# Designing a nanobody against a DUF2442 protein

Our target was a DUF2442 domain-containing protein from Betaproteobacteria, and the sequence may cover just one domain of it.

Target sequence: MHGIPISHQVRILERSVYGFWVDLGNERLYAAYADFPWFADATIEQISDVRRPSADHLYWPALDVDLAVASLRDPAAFPLIAR

The binder was a nanobody of 122 residues.

Starting sequence: QVQLVESGGGSVQPGESLRLSCQASGRISKIYSMAWYRQAPGKQRELVARILGNLPPEYGDSAWGRFTISRDNTRNTVYLQMTSLNVEDTAVYYCNGYIRLRGSPGQGDEYWGRGTQVTVSS

Predicted complex (target, then binder):
């Protein structure tokens, strides 16, 4: 079986009222809706449909949201400016 | 383009009330959030209140219990009702929004108003 490298693994864990957990295999990162407002009104199905096209980027096709992994680690250091 | 225009600032005495308004205008397809921040001279800008999607409003420590944020979606407007004002509330109040433009690909952007001055003095 051809495995997906850990650097391309992603899945969404249980969500809370104020955000959701992103599992990258080797770390878990919390995405608060306050830091990533595009997800606040999204359904769990839309949030769960996430792709990791590179080690550094995540993409949600149903929401058309592209985020750097680094912005999840430190949202305050990465302003939410149009990519 | 999007413009956020604040109004309702002014000078009041301690204990009085003010209501701020911020109207978003332009080619808007979605407003994800609207918020009020403030910055007093020599201080860092701080969150006062935020409406994010359909979640309950969020308030900064300085606003808790005294200020109320509300919105009118028919006018793309948010309000900040401020009561029991004191001298420490003197600041420029800025409207902030995360807004997607009509016809734009991808997620929306952050926009700021120019601010409205609130001065509380005896």
């Amino acid at each position: 079986m051809h495995g997906i490298p850990i650097s391309h693994q992603v899945r969404i864990l249980e969500r809370s009222v104020y955000g959701f957990w992103v599992d990258l295999g080797n770390e878990r990162l919390y995405a608060a809706y306050a830091d990533f407002p595009w997800f606040a009104d999204a359904t769990i199905e839309q949030i769960s449909d996430v792709r990791r096209p590179s080690a550094d980027h995540l993409y949600w096709p149903a929401l058309d949201v592209d985020l750097a992994v680094a912005s999840l680690r430190d949202p305050a250091a990465f302003p939410l400016i149009a990519r | 383009q999007v413009q956020l225009v604040e109004s309702g600032g002014g000078s009041v005495q301690p204990g009085e009330s003010l209501r701020l308004s911020c109207q978003a205008s332009g080619r808007i397809s979605k407003i994800y959030s609207m918020a009020w921040y403030r910055q007093a001279p020599g201080k860092q800008r701080e969150l006062v209140a935020r409406i994010l999607g359909n979640l309950p409003p969020e308030y900064g420590d300085s606003a808790w219990g005294r200020f109320t944020i509300s919105r009118d979606n028919t006018r793309n407007t948010v309000y900040l009702q401020m009561t029991s004002l004191n001298v420490e509330d003197t600041a420029v109040y800025y409207c902030n929004g995360y807004i997607r433009l009509r016809g734009s690909p991808g997620q929306g952007d952050e926009y700021w108003g120019r601010g409205t001055q609130v001065t509380v003095s005896s």

The target's site included Pro37, Trp38 and Ala40 in helices, a strand from Asp64 to Leu67, and loop residues such as Tyr33, Ala34, Asp41 and the tail from Leu80 to Arg83. Numbering runs sequentially along each chain, without an antibody scheme.

All structures and mutation effects here were inferred by computer modelling, and none was measured. Each round mutated the best nanobody so far, which we call the reference.

## Round 1

We began with Gly53 to Lys, Asn54 to Asp and Glu58 to Tyr, all in CDR2. The starting nanobody had no reliable placement on the target, so these residues had no known partners.

The variant was predicted to bind worse. Its placement was just as uncertain, leaving no contacts to explain why, and the reference stayed.

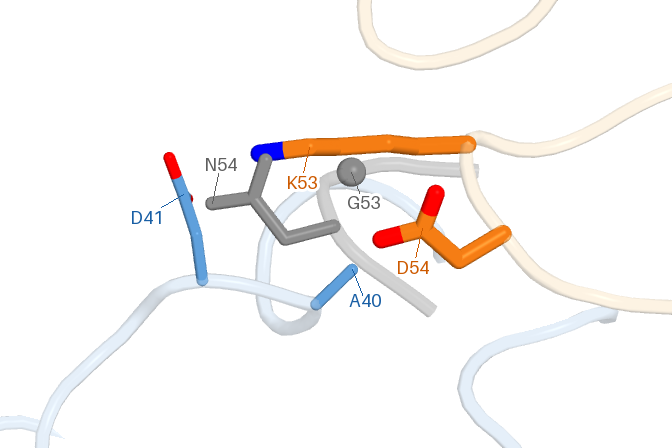
Gly53 to Lys and Asn54 to Asp, with old side chains in gray, new ones in orange and the target's Ala40 and Asp41 in blue. Each close-up shows one of several predicted models, with close polar atoms joined by dashes; the text goes by what most predictions agree on, which may be fewer bonds.

## Round 2

Next came Gly53 to Tyr in CDR2, with Gly106 to Lys and Glu110 to Ile in CDR3. Again, the old residues had no dependable contacts.

Binding was predicted to be weaker. No convincing arrangement emerged to suggest a cause, so we were still working from the starting sequence.

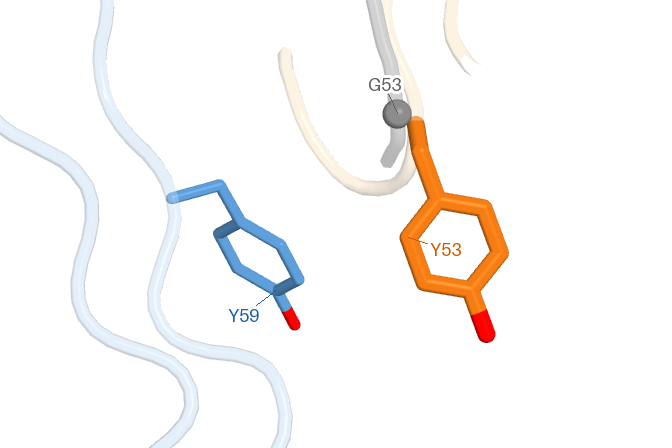
Gly53 to Tyr with the target's Tyr59, the old binder laid onto the new pose.

## Round 3

This round made one mutation in CDR3, Asn96 to Val, at a position with no established partner.

The nanobody was predicted to bind far more tightly and became the reference. It now had a defined position on the target, although Val96 itself made no consistent contact. The effect may have been indirect: valine is hydrophobic and favors extended backbones, so it could have steadied the base of CDR3.

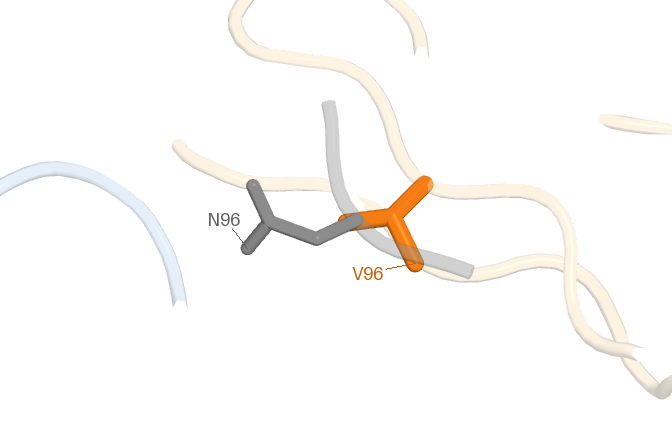
Asn96 to Val, with no target residue close enough to be drawn.

## Round 4

In CDR1 we tried Tyr32 to Phe. The tyrosine rested against the target's Pro37 and Trp38.

Phenylalanine was predicted to bind much worse, and the complex lost its definition. Only a hydroxyl had been removed, which suggests that this group mattered, though the contacts did not show how. Tyr32 stayed.

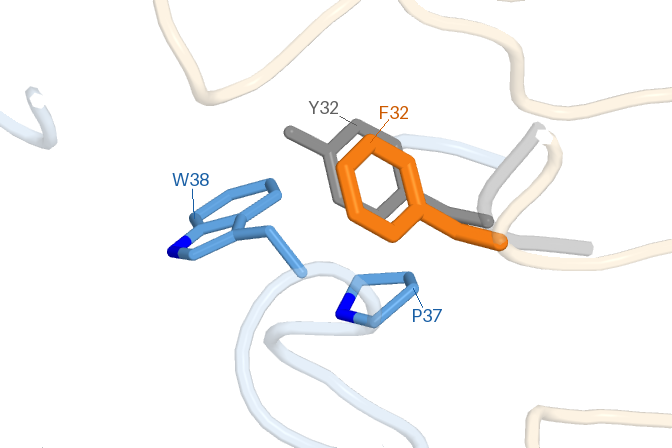
Tyr32 to Phe with the target's Pro37 and Trp38.

## Round 5

Also in CDR1 was Lys30 to Tyr. The lysine formed a salt bridge with the target's Asp41.

The prediction was for far weaker binding, with no trustworthy placement. A neutral ring cannot supply the positive charge that complements aspartate, so losing the salt bridge was the likely cause. We kept Lys30.

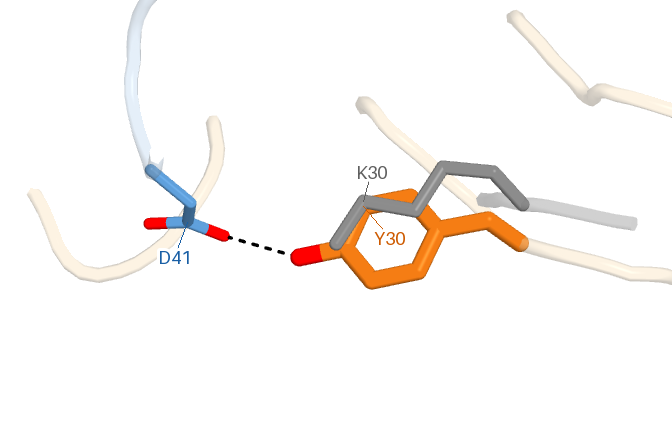
Lys30 to Tyr with the target's Asp41.

## Round 6

We turned to CDR2 with Leu52 to Gly. The leucine lay against the target's Tyr33, Pro37 and Ala40.

This variant was predicted to bind far worse and could not be placed reliably. Glycine probably left that nonpolar patch uncovered while loosening the loop. The reference was unchanged.

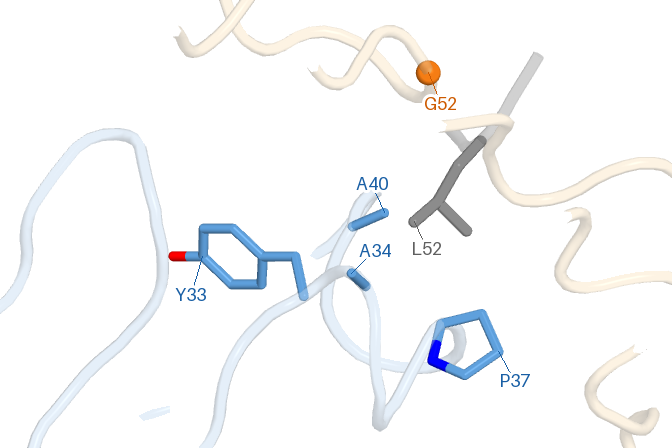
Leu52 to Gly with the target's Tyr33, Ala34, Pro37 and Ala40.

## Round 7

Here Tyr32 to His in CDR1 came with Tyr98 to Arg and Gln107 to Leu in CDR3. Both tyrosines touched the target's Pro37 and Trp38, and Tyr98 also reached its Leu80 and Ile81. Gln107 lay along the target's Trp38, Val65 and Asp66, hydrogen bonding to Trp38 through its own backbone and to the backbone of Asp66 through its side chain.

Much weaker binding was predicted, and the set was dropped. No clear interface remained. All three mutations altered the surroundings of the target's Trp38, so none could be singled out.

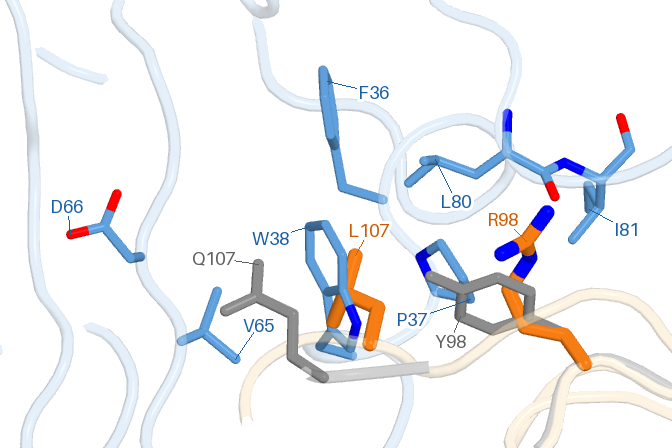
Gln107 to Leu and Tyr98 to Arg with the target's Pro37, Trp38, Val65, Asp66, Leu80 and Ile81, the variant laid onto the earlier pose.

## Round 8

This round combined Tyr32 to Glu, Leu52 to Lys and Glu110 to Arg. Tyr32 and Leu52 shared the target's Pro37. Glu110, in CDR3, touched the target's Ile81 and Ala82 and hydrogen bonded to the backbone of Ala82.

The combination was predicted to bind far worse, without a settled position, and was discarded. Placing charges against nonpolar surface is costly and may have been responsible, as may the charge reversal at position 110.

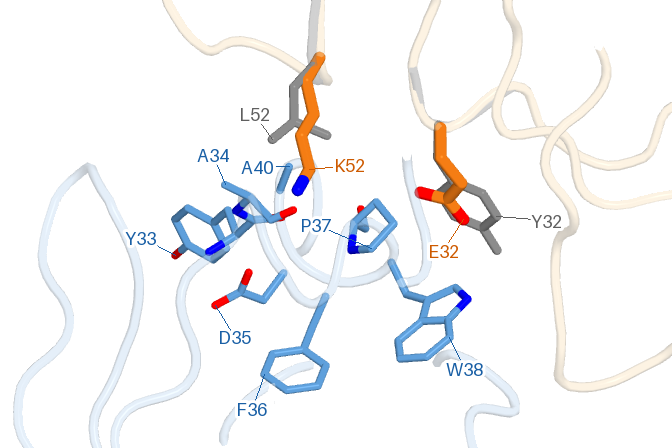
Leu52 to Lys and Tyr32 to Glu with the target's Tyr33, Pro37, Trp38 and Ala40, the variant laid onto the earlier pose.

## Round 9

We then tried Gln107 to Pro alone. This was the glutamine that linked the target's Trp38 and Asp66 through hydrogen bonds.

Proline was predicted to bind much more weakly, and the placement became uncertain. It has neither a backbone NH nor a side-chain amide, so it probably could not maintain those bonds, and its ring may have distorted CDR3. Gln107 remained.

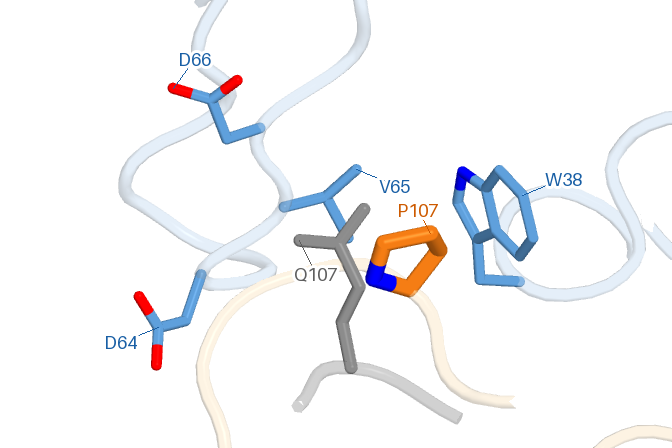
Gln107 to Pro with the target's Trp38, Asp64, Val65 and Asp66.

## Round 10

The next mutation was Glu110 to Met. The glutamate sat against the target's Ile81 and Ala82, with a hydrogen bond to the backbone of Ala82.

The variant was predicted to bind worse, so Glu110 stayed. Methionine still touched the target's Ile81 and Ala82 and reached Leu80 too, but the hydrogen bond was gone. The extra nonpolar contact apparently did not repay that loss.

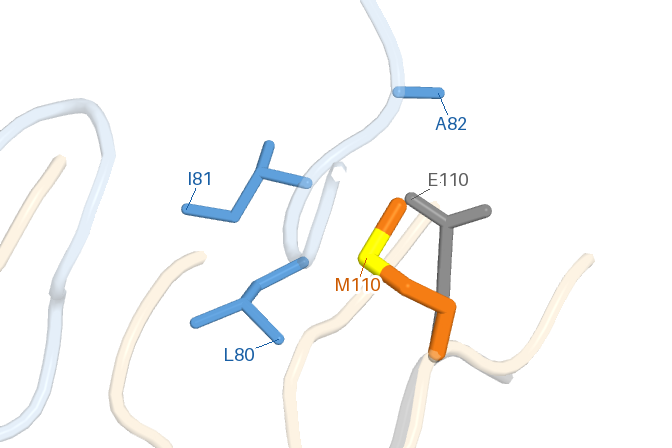
Glu110 to Met with the target's Leu80, Ile81 and Ala82.

## Round 11

Leu52 to Thr and Leu55 to Phe in CDR2 were joined by Arg100 to Met in CDR3. Both leucines touched the target's Tyr33, while the arginine hydrogen bonded to the backbone of its Leu63 and Asp64.

Predicted binding was far weaker, with no dependable interface, and we kept the reference. Methionine cannot donate arginine's hydrogen bonds, but the reshaped CDR2 surface could equally have been to blame.

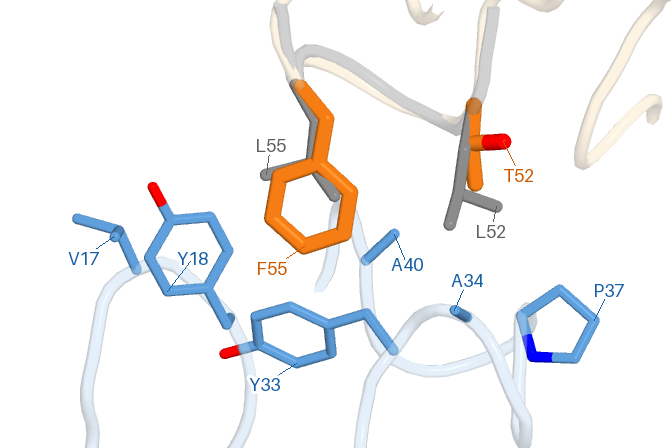
Leu52 to Thr and Leu55 to Phe with the target's Tyr33, Ala34, Pro37 and Ala40, the variant laid onto the earlier pose.

## Round 12

Three CDR2 neighbors changed together: Leu52 to Phe, Gly53 to Pro and Asn54 to Asp. Leu52 covered its nonpolar patch, and Gly53 grazed the target's Ala40 and Asp41. Asn54 hydrogen bonded to that Asp41 through both backbone and side chain.

This nanobody was predicted to bind much worse and was set aside. Its position was unresolved. Crowding, a stiffened loop and repulsion between two aspartates were all plausible causes.

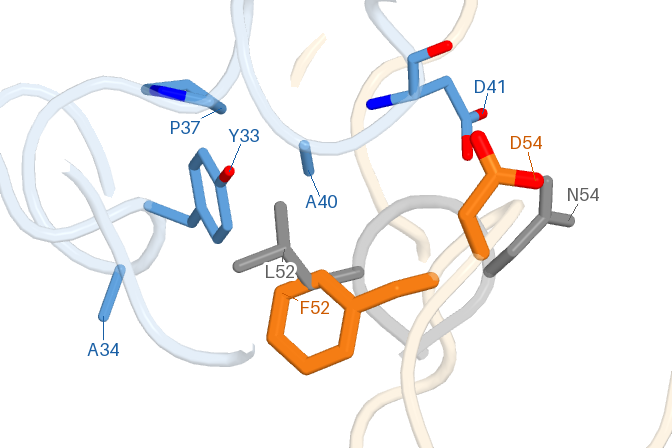
Leu52 to Phe and Asn54 to Asp with the target's Tyr33, Pro37, Ala40 and Asp41, the variant laid onto the earlier pose.

## Round 13

We next made Leu52 to Pro by itself, replacing the side chain that met the target's Tyr33, Pro37 and Ala40.

It was predicted to bind far more weakly, with no stable placement. Proline is nonpolar, but it probably lacked the reach to cover the patch and may have bent the backbone. The reference held.

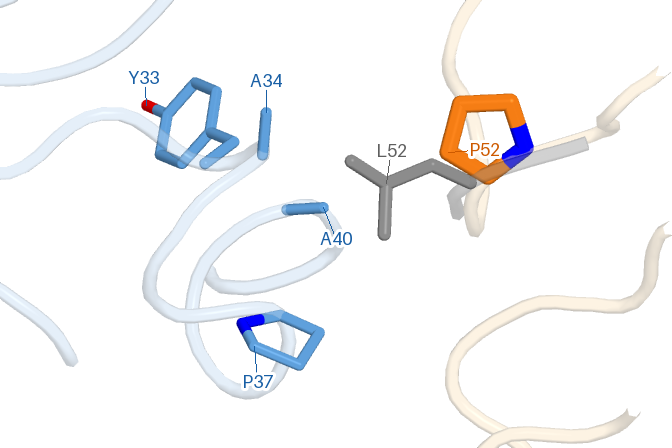
Leu52 to Pro with the target's Tyr33, Ala34, Pro37 and Ala40, the variant laid onto the earlier pose.

## Round 14

This round brought Leu52 to Val, Tyr98 to Arg and Glu110 to Tyr. Leu52 and Tyr98 both touched the target's Pro37, while Tyr98 and Glu110 both touched its Ile81.

The trio was predicted to bind far worse and was not kept. Without a reliable interface, we could not separate a shorter side chain at 52 from a charge at 98 or the loss of glutamate at 110.

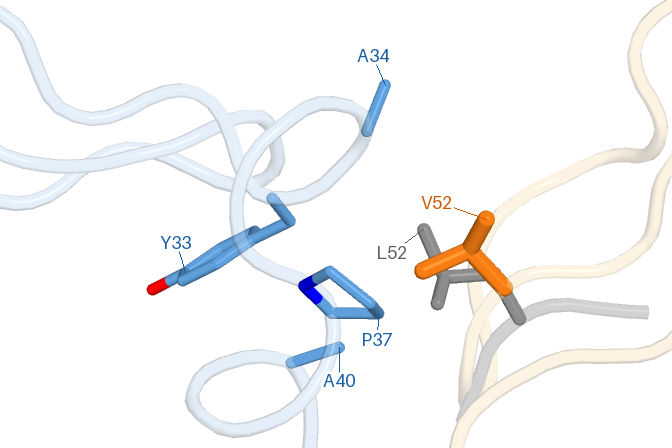
Leu52 to Val with the target's Tyr33, Ala34, Pro37 and Ala40.

## Round 15

We changed one residue in each CDR: Ser33 to Ile, Asn54 to Lys and Tyr98 to Phe. The serine had no lasting contact, the asparagine hydrogen bonded to the target's Asp41, and the tyrosine touched its Pro37, Trp38, Leu80 and Ile81.

The variant was predicted to bind better, and all three mutations entered the reference. The nanobody's Ile33 now met the target's Pro37 and Ile81, while Phe98 kept the tyrosine's partners except Ile81. Lys54 lay against the target's Asp41, retaining the backbone hydrogen bond but losing the side-chain one.

Elsewhere, the nanobody's Val96 and framework Tyr37 gained contact with the target's Ile81, and Leu55 reached its Ala40. Tyr37 gave up the target's Ala82 and Arg83, including a hydrogen bond to the Ala82 backbone. Fuller nonpolar packing and a positive charge near the target's Asp41 may both have helped, but no mutation could be credited alone.

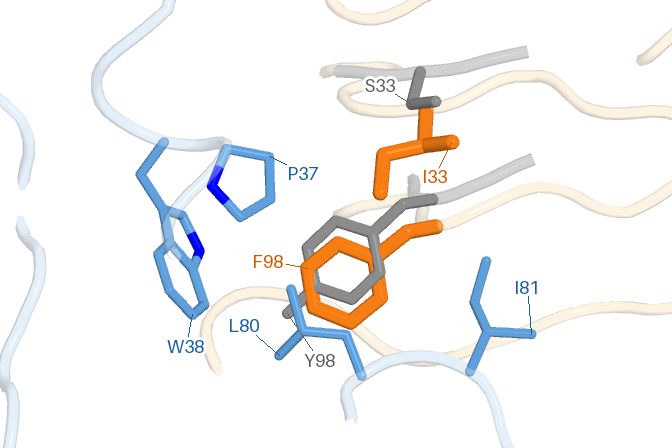
Tyr98 to Phe and Ser33 to Ile with the target's Pro37, Trp38, Leu80 and Ile81.

## Round 16

We returned to CDR2 with Leu52 to Ile. In the current reference, the leucine rested on the target's Ala34.

Isoleucine was predicted to bind more tightly and was carried forward. It kept the target's Ala34 and added Pro37. With leucine's size but a branch nearer the backbone, it seemingly fitted the patch more closely.

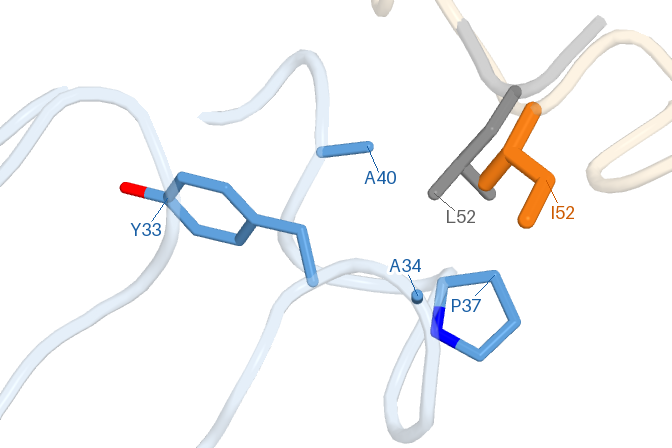
Leu52 to Ile with the target's Tyr33, Ala34, Pro37 and Ala40.

## Round 17

Beside it we tried Gly53 to Asp. The glycine only brushed the target's Ala40 and Asp41.

Binding was predicted to be far worse, and the placement became unreliable. Aspartate may have crowded the loop or been repelled by the target's Asp41. Gly53 stayed.

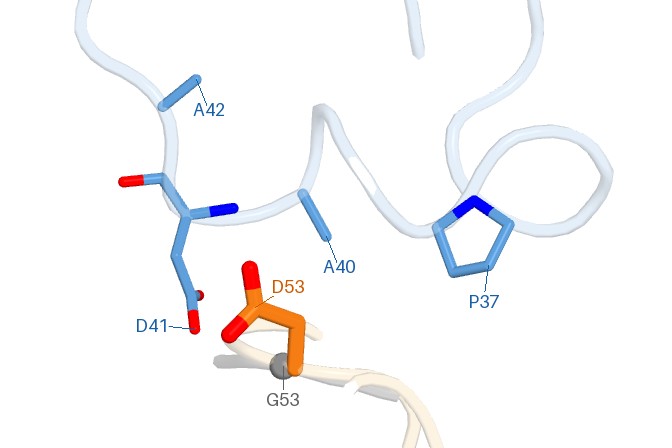
Gly53 to Asp with the target's Pro37, Ala40, Asp41 and Ala42, the variant laid onto the earlier pose.

## What this target wants

The best design came from round 16 and carried Ser33 to Ile, Leu52 to Ile, Asn54 to Lys, Asn96 to Val and Tyr98 to Phe. It had a confidently modelled interface and was predicted to bind far better than the start.

Final sequence: QVQLVESGGGSVQPGESLRLSCQASGRISKIYIMAWYRQAPGKQRELVARIIGKLPPEYGDSAWGRFTISRDNTRNTVYLQMTSLNVEDTAVYYCVGFIRLRGSPGQGDEYWGRGTQVTVSS

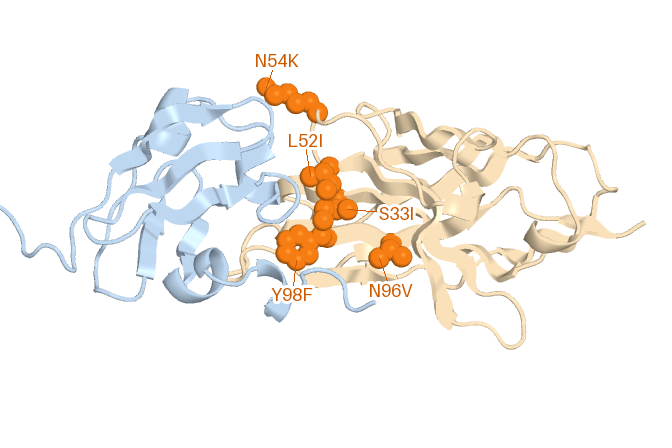
The final complex, with the target in pale blue, the binder in pale orange and side chains that differ from the start as orange spheres.

The predictions favored a nonpolar center, with the nanobody's Tyr32, Ile33 and Phe98 covering the target's Pro37, Trp38, Leu80 and Ile81. The nanobody's Val96, which brought the large gain, ended up against that Ile81 alongside Tyr37. In CDR2 they favored medium aliphatic side chains, with Ile52 on the target's Ala34 and Pro37, and Leu55 on its Tyr33 and Ala40.

Around that center, they favored matched polar partners. The nanobody's Lys30 and Lys54 met the target's Asp41, and Arg100 formed a salt bridge with its Asp64 while hydrogen bonding to the nearby backbone. The nanobody's Gln107 and Glu110 hydrogen bonded to the backbone of the target's Asp66 and Ala82, respectively.

The predictions argued against removing the hydroxyl of the nanobody's Tyr32, putting glycine or proline at 52, swapping Gly53 for aspartate, or giving up the polar side chains at 30, 107 and 110. Charges in the nonpolar center also looked unfavorable, though they were tried only alongside other mutations.